# Refining an antibody against a PRD domain

The binder, an antibody Fv, covers a mostly helical surface of a PRD domain-containing protein from Lactobacillaceae, where hydrophobic side chains lie among charged and polar ones. Every structure and binding effect described here is computed, not measured.

Target sequence: MHIVEAQMNQTIDDLDGLTQFIQKVIQILKYACHQEIDEHSAYYYRFVTHLRYLAQRISSNQISVEKTDSSMLEIIKLQYPDAYQAAEKVLNFIQNEYNCRLASDELIYLTIHIEKLIRHTNTN

Starting binder: VH: QVQLVQSGAEVKKPGASVKVSCKASGYTITKYVQHWVRQAPGQGLEWMGRINPDGDDPKYAPRLQDRVTMTRDTSTSTVYMELSSLRSEDTAVYYCARPEGLELDYWGQGTTVTVSS VL: DVVMTQSPLSLPVTLGQPASISCKSSQSLDDIFELFLINWFQQRPGQSPRRLIYWADEHDSGVPDRFSGSGSGTDFTLKISRVEAEDVGVYYCMQSFGAQNTFGQGTRLEIK

A model of the two together, with the target as the first chain:
Amino acid sequence: MHIVEAQMNQTIDDLDGLTQFIQKVIQILKYACHQEIDEHSAYYYRFVTHLRYLAQRISSNQISVEKTDSSMLEIIKLQYPDAYQAAEKVLNFIQNEYNCRLASDELIYLTIHIEKLIRHTNTN
Amino acid sequence: QVQLVQSGAEVKKPGASVKVSCKASGYTITKYVQHWVRQAPGQGLEWMGRINPDGDDPKYAPRLQDRVTMTRDTSTSTVYMELSSLRSEDTAVYYCARPEGLELDYWGQGTTVTVSS
Amino acid sequence: DVVMTQSPLSLPVTLGQPASISCKSSQSLDDIFELFLINWFQQRPGQSPRRLIYWADEHDSGVPDRFSGSGSGTDFTLKISRVEAEDVGVYYCMQSFGAQNTFGQGTRLEIK
């Protein structure tokens, strides 16, 4: 039991929904990044934990407050283009699946999470 | 090879202004953030502000925002920091830096500004 | 504004021994992202600062493996597994969340 949200908003009622959400996101990453993901790493745990909090915010309509300015987004896009592209695909999936709009901060943090995950998974 | 080369030392009187230049080579300044950081004698580092890749909407430390202006000239690959209404406590070494992202961080050699009556 | 508080401010260490420097933020950095945009800088005597660590635990290029960063929430740590003579200097943490950045006060590392 490593994907259980201890406190969930009432719009996410069961473990199956959260588990499917995380599995879909991981599948998107594997395809977008063309590589396997080390699901035993600390970076995977932190990424999944981020996804659980994000799901909670979506369910409670507590969409992210802007924490960084637009210049961080431009830096991240320029310096980590593959992770940024994967983050965009994840963000678009979430927004379409849950009919919500997420702040640009989510795209920044998704990109950094994905970059760390890819960087510390690839043994080639 | 990335380098940041700053203008020479300055001696100023209280109430004057100073403009420090930082010439970048080995990279395109419109693709990176450039920061300014200062260090008073015997003190720690103080972040002053940054200029963004697009060149618009620089961000300044709240303590300094009324007195600092950061600009750049892309044709000369040079970033500028201007500090007005100088006080004795503005005596410091002023650094330009590019400490963001995966690439190596790069710092200028520092510019000593002395404010004395 | 976020205040970054370092401890200790002075750190005398025996060559070959470990060193640990703490950096605490005055506000809980946003735990919901599980990422912390914390940087660590080294300033050797008479030199410009040099970044060692970014994103809390990633090494800059050319940084020796004996340096490591960690932490979450409000508490972050820089560790040196075996201090060498070249490690003498002042170490700063810096947070880069939000519109502005904030340095800690610095930790002076010296050899006993």
């Amino acid at each position: 039991m490593h994907i259980v949200e201890a406190q969930m908003n009432q719009t996410i009622d069961d473990l199956d929904g959260l588990t499917q959400f995380i599995q879909k996101v991981i599948q998107i990453l594997k395809y977008a990044c063309h590589q396997e993901i080390d699901e035993h790493s600390a970076y995977y745990y932190r990424f999944v934990t981020h996804l659980r909090y994000l799901a909670q915010r979506i369910s409670s309509n507590q969409i992210s407050v802007e924490k960084t300015d637009s210049s961080m987004l431009e830096i991240i896009k320029l310096q980590y283009p593959d992770a940024y592209q994967a983050a965009e695909k994840v963000l678009n999936f979430i927004q379409n699946e849950y009919n919500c709009r997420l702040a640009s901060d989510e795209l920044i943090y998704l990109t950094i999470h994905i970059e760390k995950l890819i960087r510390h998974t690839n043994t080639n | 090879q990335v380098q940041l080369v700053q203008s020479g030392a300055e001696v100023k009187k209280p109430g004057a202004s100073v403009k420090v230049s930082c010439k970048a080579s080995g990279y395109t300044i419109t693709k990176y953030v450039q920061h300014w950081v200062r260090q008073a004698p015997g003190q720690g580092l103080e972040w002053m502000g940054r200029i963004n890749p697009d060149g618009d909407d620089p961000k300044y430390a709240p303590r300094l925002q009324d007195r600092v202006t950061m600009t750049r000239d892309t044709s000369t690959s040079t970033v500028y920091m201007e500090l007005s209404s100088l006080r004795s406590e503005d005596t410091a070494v002023y650094y330009c830096a590019r400490p963001e992202g995966l690439e190596l961080d790069y710092w200028g050699q520092g510019t000593t500004v002395t404010v004395s009556s | 504004d976020v205040v970054m508080t370092q401890s200790p401010l002075s750190l005398p260490v025996t060559l070959g021994q470990p060193a640990s420097i703490s950096c605490k933020s005055s506000q809980s950095l946003d735990d919901i992202f599980e990422l912390f945009l914390i940087n660590w800088f080294q300033q050797r005597p008479g030199q410009s600062p040099r970044r060692l660590i970014y994103w809390a635990d990633e090494h800059d290029s050319g940084v020796p493996d004996r340096f490591s960063g960690s932490g979450s929430g409000t508490d972050f740590t820089l560790k040196i597994s075996r201090v060498e003579a070249e490690d003498v200097g002042v170490y700063y943490c810096m947070q880069s969340f939000g519109a502005q950045n904030t340095f800690g006060q610095g930790t002076r590392l010296e050899i006993k």

Binder residues are marked HC (heavy chain) or LC (light chain); unmarked residues belong to the target. Numbering runs sequentially along each chain. Each variant is built on and compared with the current lead, initially the starting binder.

## 1. HC V33F and LC F36L

HC V33, in CDR-H1, rests against I75; LC F36, in CDR-L1, has no steady partner. Are these substitutions expected to increase affinity?

Prediction: Yes, an increase is expected, and this variant becomes the current lead. HC F33 reaches both M72 and I75, while LC L36 makes no lasting contact. The pose shifts, losing hydrogen bonds to S71 and H113. Broader hydrophobic coverage may outweigh those losses.

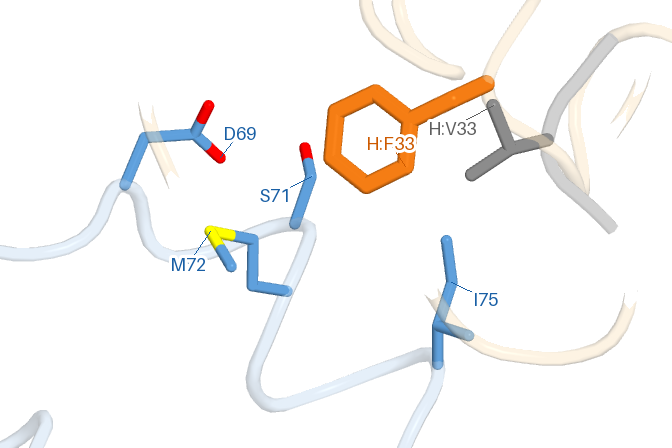
HC V33F near D69, S71, M72 and I75, with the old side chain gray, the new orange and target residues blue. Each close-up shows one of several predicted models, with close polar atoms joined by dashes; the text counts only contacts that most of the models share.

## 2. HC G101N and LC E58D

HC G101, in CDR-H3, grazes I75 and Q79. LC E58, in CDR-L2, forms salt bridges with K116 and R119 and hydrogen-bonds to H120. Is binding preserved?

Prediction: No, it is greatly reduced, and the lead stands. No reliable pose emerges, so contacts cannot explain the loss.

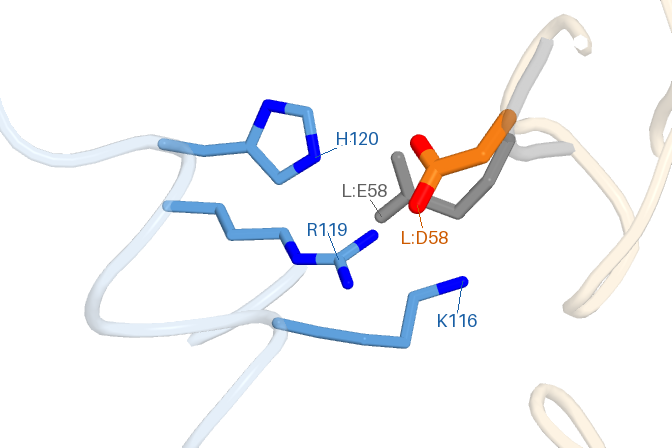
LC E58D overlaid on the earlier pose, beside K116, R119 and H120.

## 3. LC I32P and LC L35E

In the lead's CDR-L1, LC I32 has no steady contact and LC L35 leans on Y109. Is the effect on affinity positive, negative, or null?

Prediction: Positive, and both substitutions carry forward. LC P32 meets Y53, and LC E35 forms a salt bridge with R46. Complementing that positive charge plausibly helps, as may new packing elsewhere against I75 and K116.

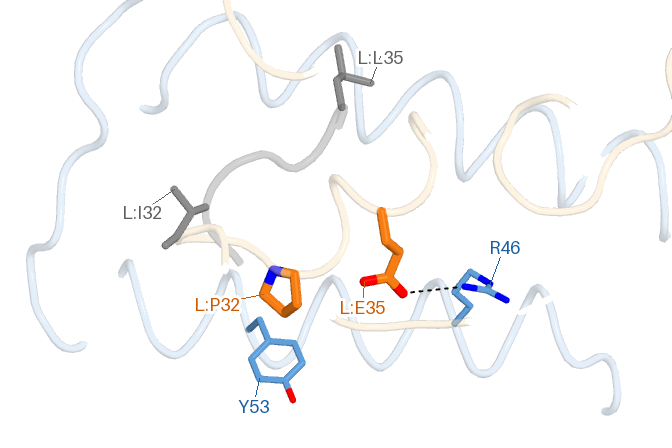
LC L35E and LC I32P near R46 and Y53, with the old binder overlaid on the new pose.

## 4. HC E100L and HC G101N

Both original CDR-H3 residues hydrogen-bond to Q79, the glycine through its backbone. Do the substitutions leave binding intact?

Prediction: No, they impair it severely and are discarded. HC L100 has no stable contact, and HC N101 only brushes M72. Losing both Q79 bonds, along with neighboring packing on M72 and I76, probably contributes.

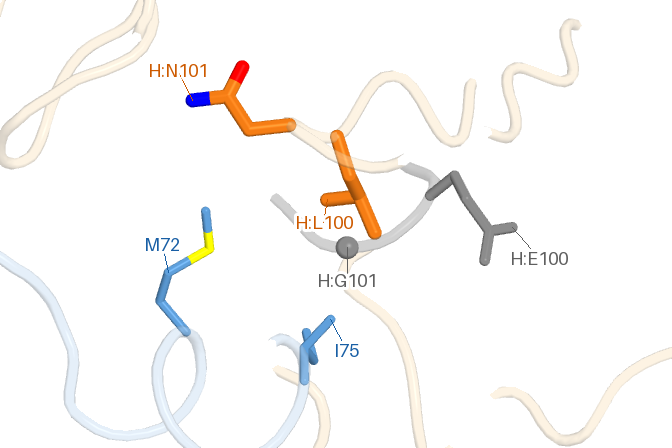
HC G101N and HC E100L near M72 and I75, with the old binder overlaid on the new pose.

## 5. LC A56L and LC G98L

LC A56, in CDR-L2, has no steady partner; LC G98, in CDR-L3, skims M72. Is this variant a better binder than the current lead?

Prediction: Yes, and it takes over as lead. LC L56 lies against R46, which loses its salt bridge to LC D57; LC L98 makes no consistent contact here. Leucine packing along arginine's long side chain may explain the gain.

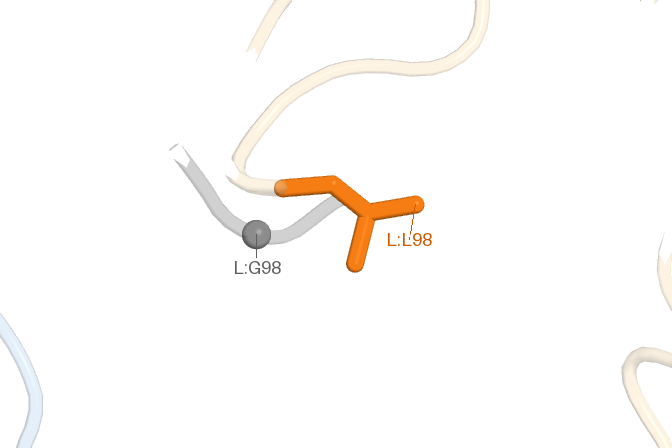
LC G98L, with no target residue close enough to draw.

## 6. HC E100F and HC L102V

In CDR-H3, HC E100 hydrogen-bonds to Q79, and HC L102 nestles against M72, I75 and I76. Are these substitutions expected to increase affinity?

Prediction: No; a large decrease is expected, so neither is kept. HC F100 finds no steady partner, and HC V102 retains only I76. Phenylalanine's ring cannot replace the hydrogen bond, and valine seems too short to span the patch.

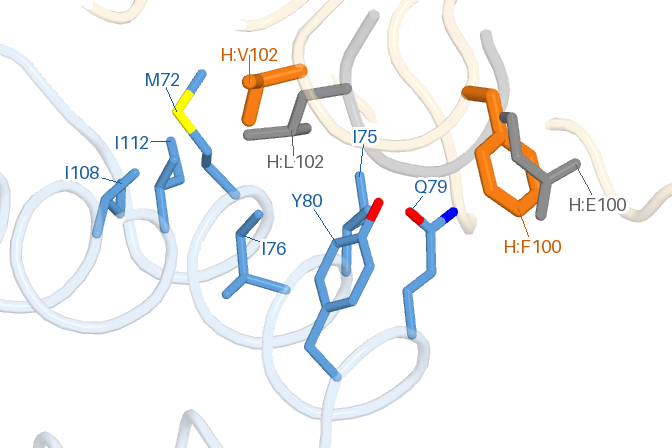
HC L102V and HC E100F near M72, I75, I76 and Q79.

## 7. HC F33P and LC E58D

HC F33 covers S71, M72 and I75, while LC E58 engages K116, R119 and H120. Is binding preserved?

Prediction: No, it drops sharply, leaving the lead unchanged. HC P33 keeps only I75, and LC D58 only the K116 salt bridge. Both smaller side chains appear to lack reach.

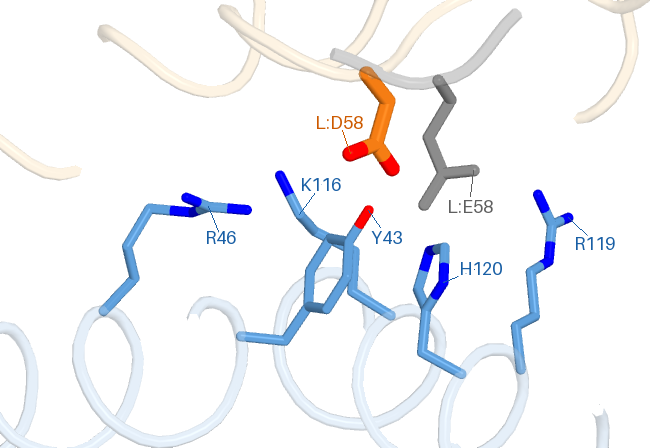
LC E58D among Y43, R46, K116, R119 and H120.

## 8. LC L56G and LC E58Y

LC L56 rests on R46; LC E58 pairs with K116 and R119 and contacts H120. Is the effect on affinity positive, negative, or null?

Prediction: Strongly negative, and the variant is set aside. LC G56 loses R46. LC Y58 lies against Y43, K116 and R119 and hydrogen-bonds to the K116 backbone, but this apparently cannot repay the lost salt bridges and leucine packing.

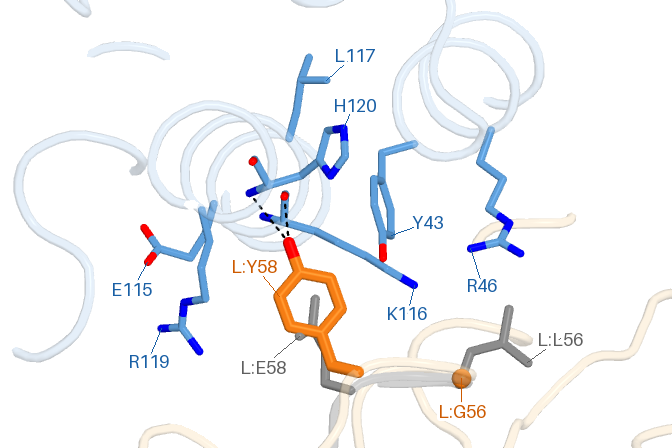
LC E58Y and LC L56G near Y43, R46, K116 and R119.

## 9. HC G101S and LC W55Y

HC G101 lightly touches I75, Q79 and Y80. LC W55, in CDR-L2, spreads across Y80, I112, E115, K116 and R119. Do the substitutions leave binding intact?

Prediction: No, they greatly impair it, and the lead stays. HC S101 grazes Q79 and Y80. LC Y55 keeps a backbone hydrogen bond to K116 but covers only Y80 and I112. The smaller ring may be responsible, as may HC E100 losing its Q79 bond.

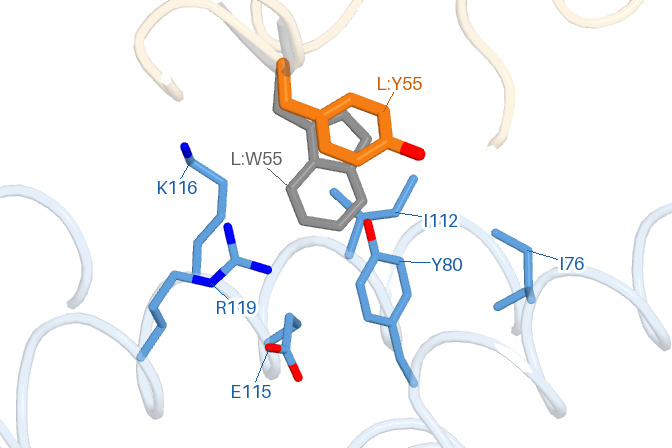
LC W55Y beside Y80, I112, E115, K116 and R119.

## 10. HC K31S and LC F33G

HC K31, in CDR-H1, brushes I75; LC F33, in CDR-L1, sits against Y109. Does this variant bind better than the current lead?

Prediction: Yes, and it becomes the lead. HC S31 still brushes I75, and LC G33 only skims H50 and Y109, so their own contacts do not explain the gain. Glycine may let the loop adjust, since neighboring LC E34 gains a salt bridge with K67.

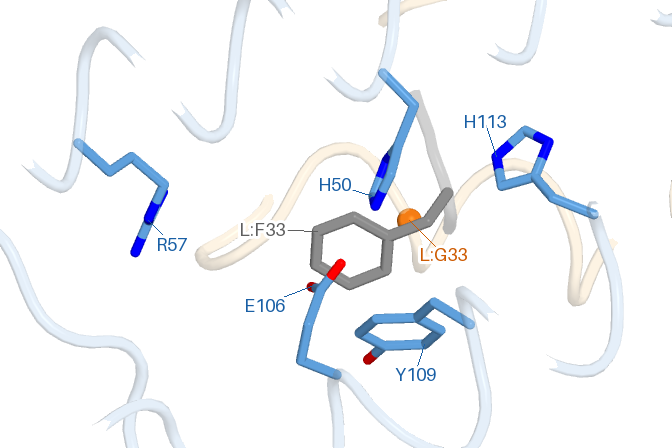
LC F33G near H50, Y109 and H113.

## 11. LC E58Q and LC L98G

LC E58 holds K116, R119 and H120. In the current lead, LC L98 now contacts M72, D105 and I108. Are these substitutions expected to increase affinity?

Prediction: No; a decrease is expected, and neither is kept. LC Q58 hydrogen-bonds to Y43 and H120 and touches K116 but, being neutral, forms no salt bridges. LC G98 has no steady contact. Lost charge and lost packing could both matter.

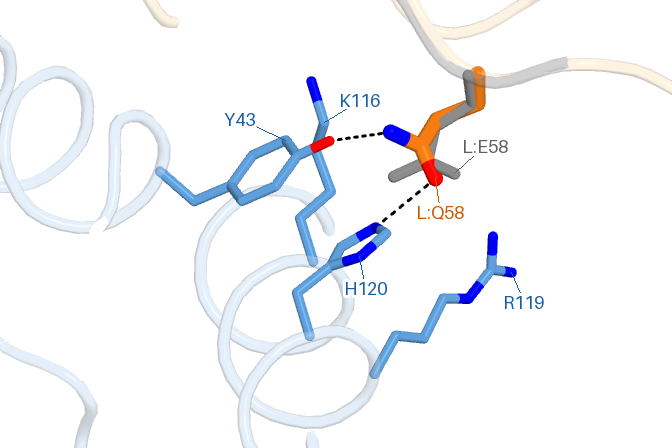
LC E58Q beside Y43, K116, R119 and H120.

## 12. HC F33V and LC L98G

Both substitutions restore starting residues. HC F33 covers S71, M72 and I75; LC L98 meets M72, D105 and I108. Is binding preserved?

Prediction: No, it is much reduced, and the lead holds. HC V33 reaches only I75, and LC G98 grazes K67. Removing two hydrophobic partners of M72 is a likely cause.

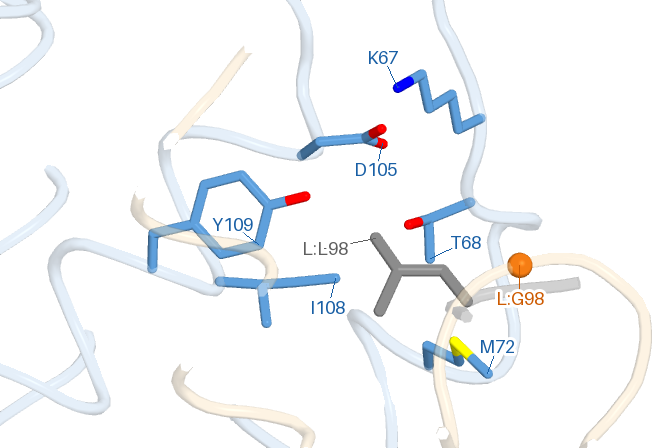
LC L98G near K67, M72, D105 and I108.

## 13. LC D31V and LC E58D

LC D31, in CDR-L1, touches Y109 and sits near the like-charged E106. LC E58 engages K116, R119 and H120. Is the effect on affinity positive, negative, or null?

Prediction: Strongly negative, so both are dropped. LC V31 brushes S64 and K67. LC D58 bonds to Y43, K116 and H120 but misses R119, and LC E35 loses its R46 salt bridge. These losses seem to outweigh any relief from repulsion.

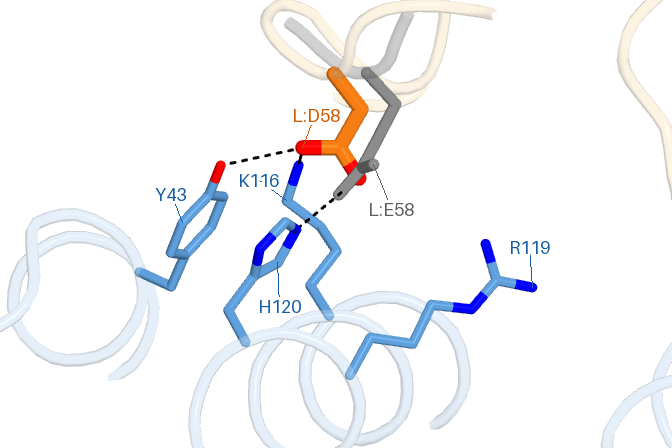
LC E58D beside Y43, K116, R119 and H120.

## 14. LC D31E and LC D57Y

LC D31 lies by Y109 and E106; LC D57, in CDR-L2, forms a salt bridge with K116. Do the substitutions leave binding intact?

Prediction: No, they impair it badly, and the lead remains. LC E31 pairs with R57 and hydrogen-bonds to S64, while LC Y57 rests on R46. The cost may lie in losing the K116 bridge, the bridge from LC E35 to R46, and the backbone bond from LC W55 to K116.

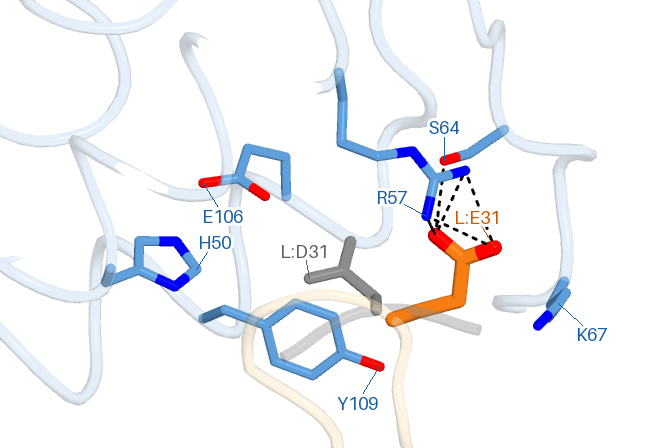
LC D31E near R57, S64, E106 and Y109.

## 15. HC L102Y and LC L98K

Both leucines contact M72 and I108; HC L102 also meets I76, and LC L98 meets D105. Is this variant a better binder than the current lead?

Prediction: No, it is far poorer and is not kept. HC Y102 turns to Q79, and LC K98 forms a salt bridge with E66. A bulky ring and a charged side chain probably suit the largely hydrophobic patch less well.

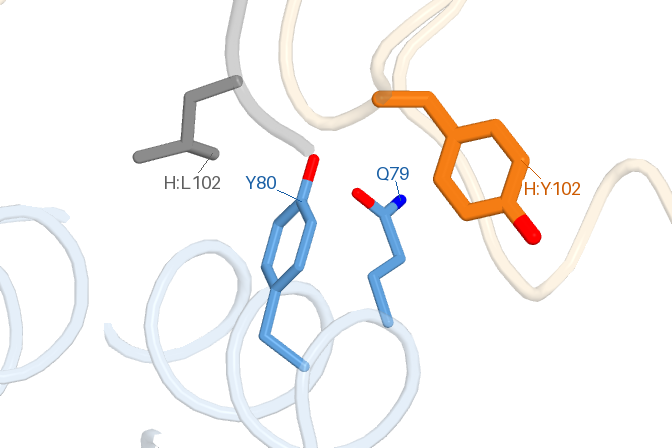
HC L102Y near Q79 and Y80, with the old binder overlaid on the new pose.

## What this target wants from a binder

Variant 10 is the best overall and is predicted to bind far better than the start. It carries HC K31S and V33F, plus LC I32P, F33G, L35E, F36L, A56L and G98L.

Final binder: VH: QVQLVQSGAEVKKPGASVKVSCKASGYTITSYFQHWVRQAPGQGLEWMGRINPDGDDPKYAPRLQDRVTMTRDTSTSTVYMELSSLRSEDTAVYYCARPEGLELDYWGQGTTVTVSS VL: DVVMTQSPLSLPVTLGQPASISCKSSQSLDDPGEELLINWFQQRPGQSPRRLIYWLDEHDSGVPDRFSGSGSGTDFTLKISRVEAEDVGVYYCMQSFLAQNTFGQGTRLEIK

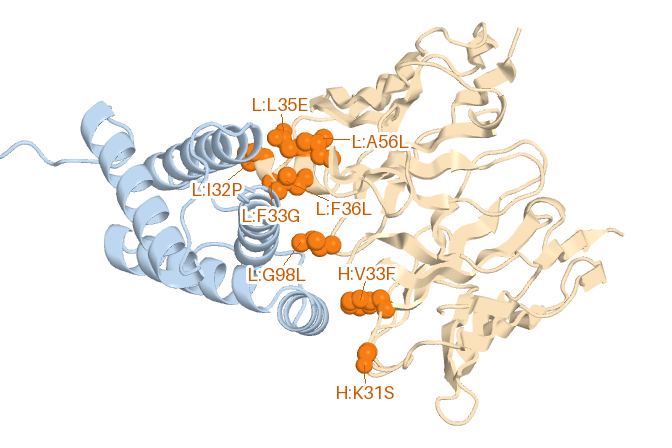
The final complex, with the target pale blue, the binder pale orange and side chains that differ from the start as orange spheres.

Substitutions always come in pairs here, so individual roles are inferred. The predictions favor generous hydrophobic coverage: phenylalanine at HC 33 over M72 and I75, leucines at HC 102 and LC 98 around M72 and I108, and tryptophan at LC 55 across Y80 and I112.

They also favor acids facing the target's basic residues: glutamate at LC 58 for K116 and R119, aspartate at LC 57 for K116, and glutamates at LC 35 and LC 34 for R46 and K67, respectively. LC L56 and LC P32 add packing, and glycine appears to suit HC 101 and LC 33.

The predictions disfavor shortening or neutralizing LC E58, shrinking the main hydrophobic contacts, enlarging HC G101, and putting hydrophobic residues at HC 100 beside Q79.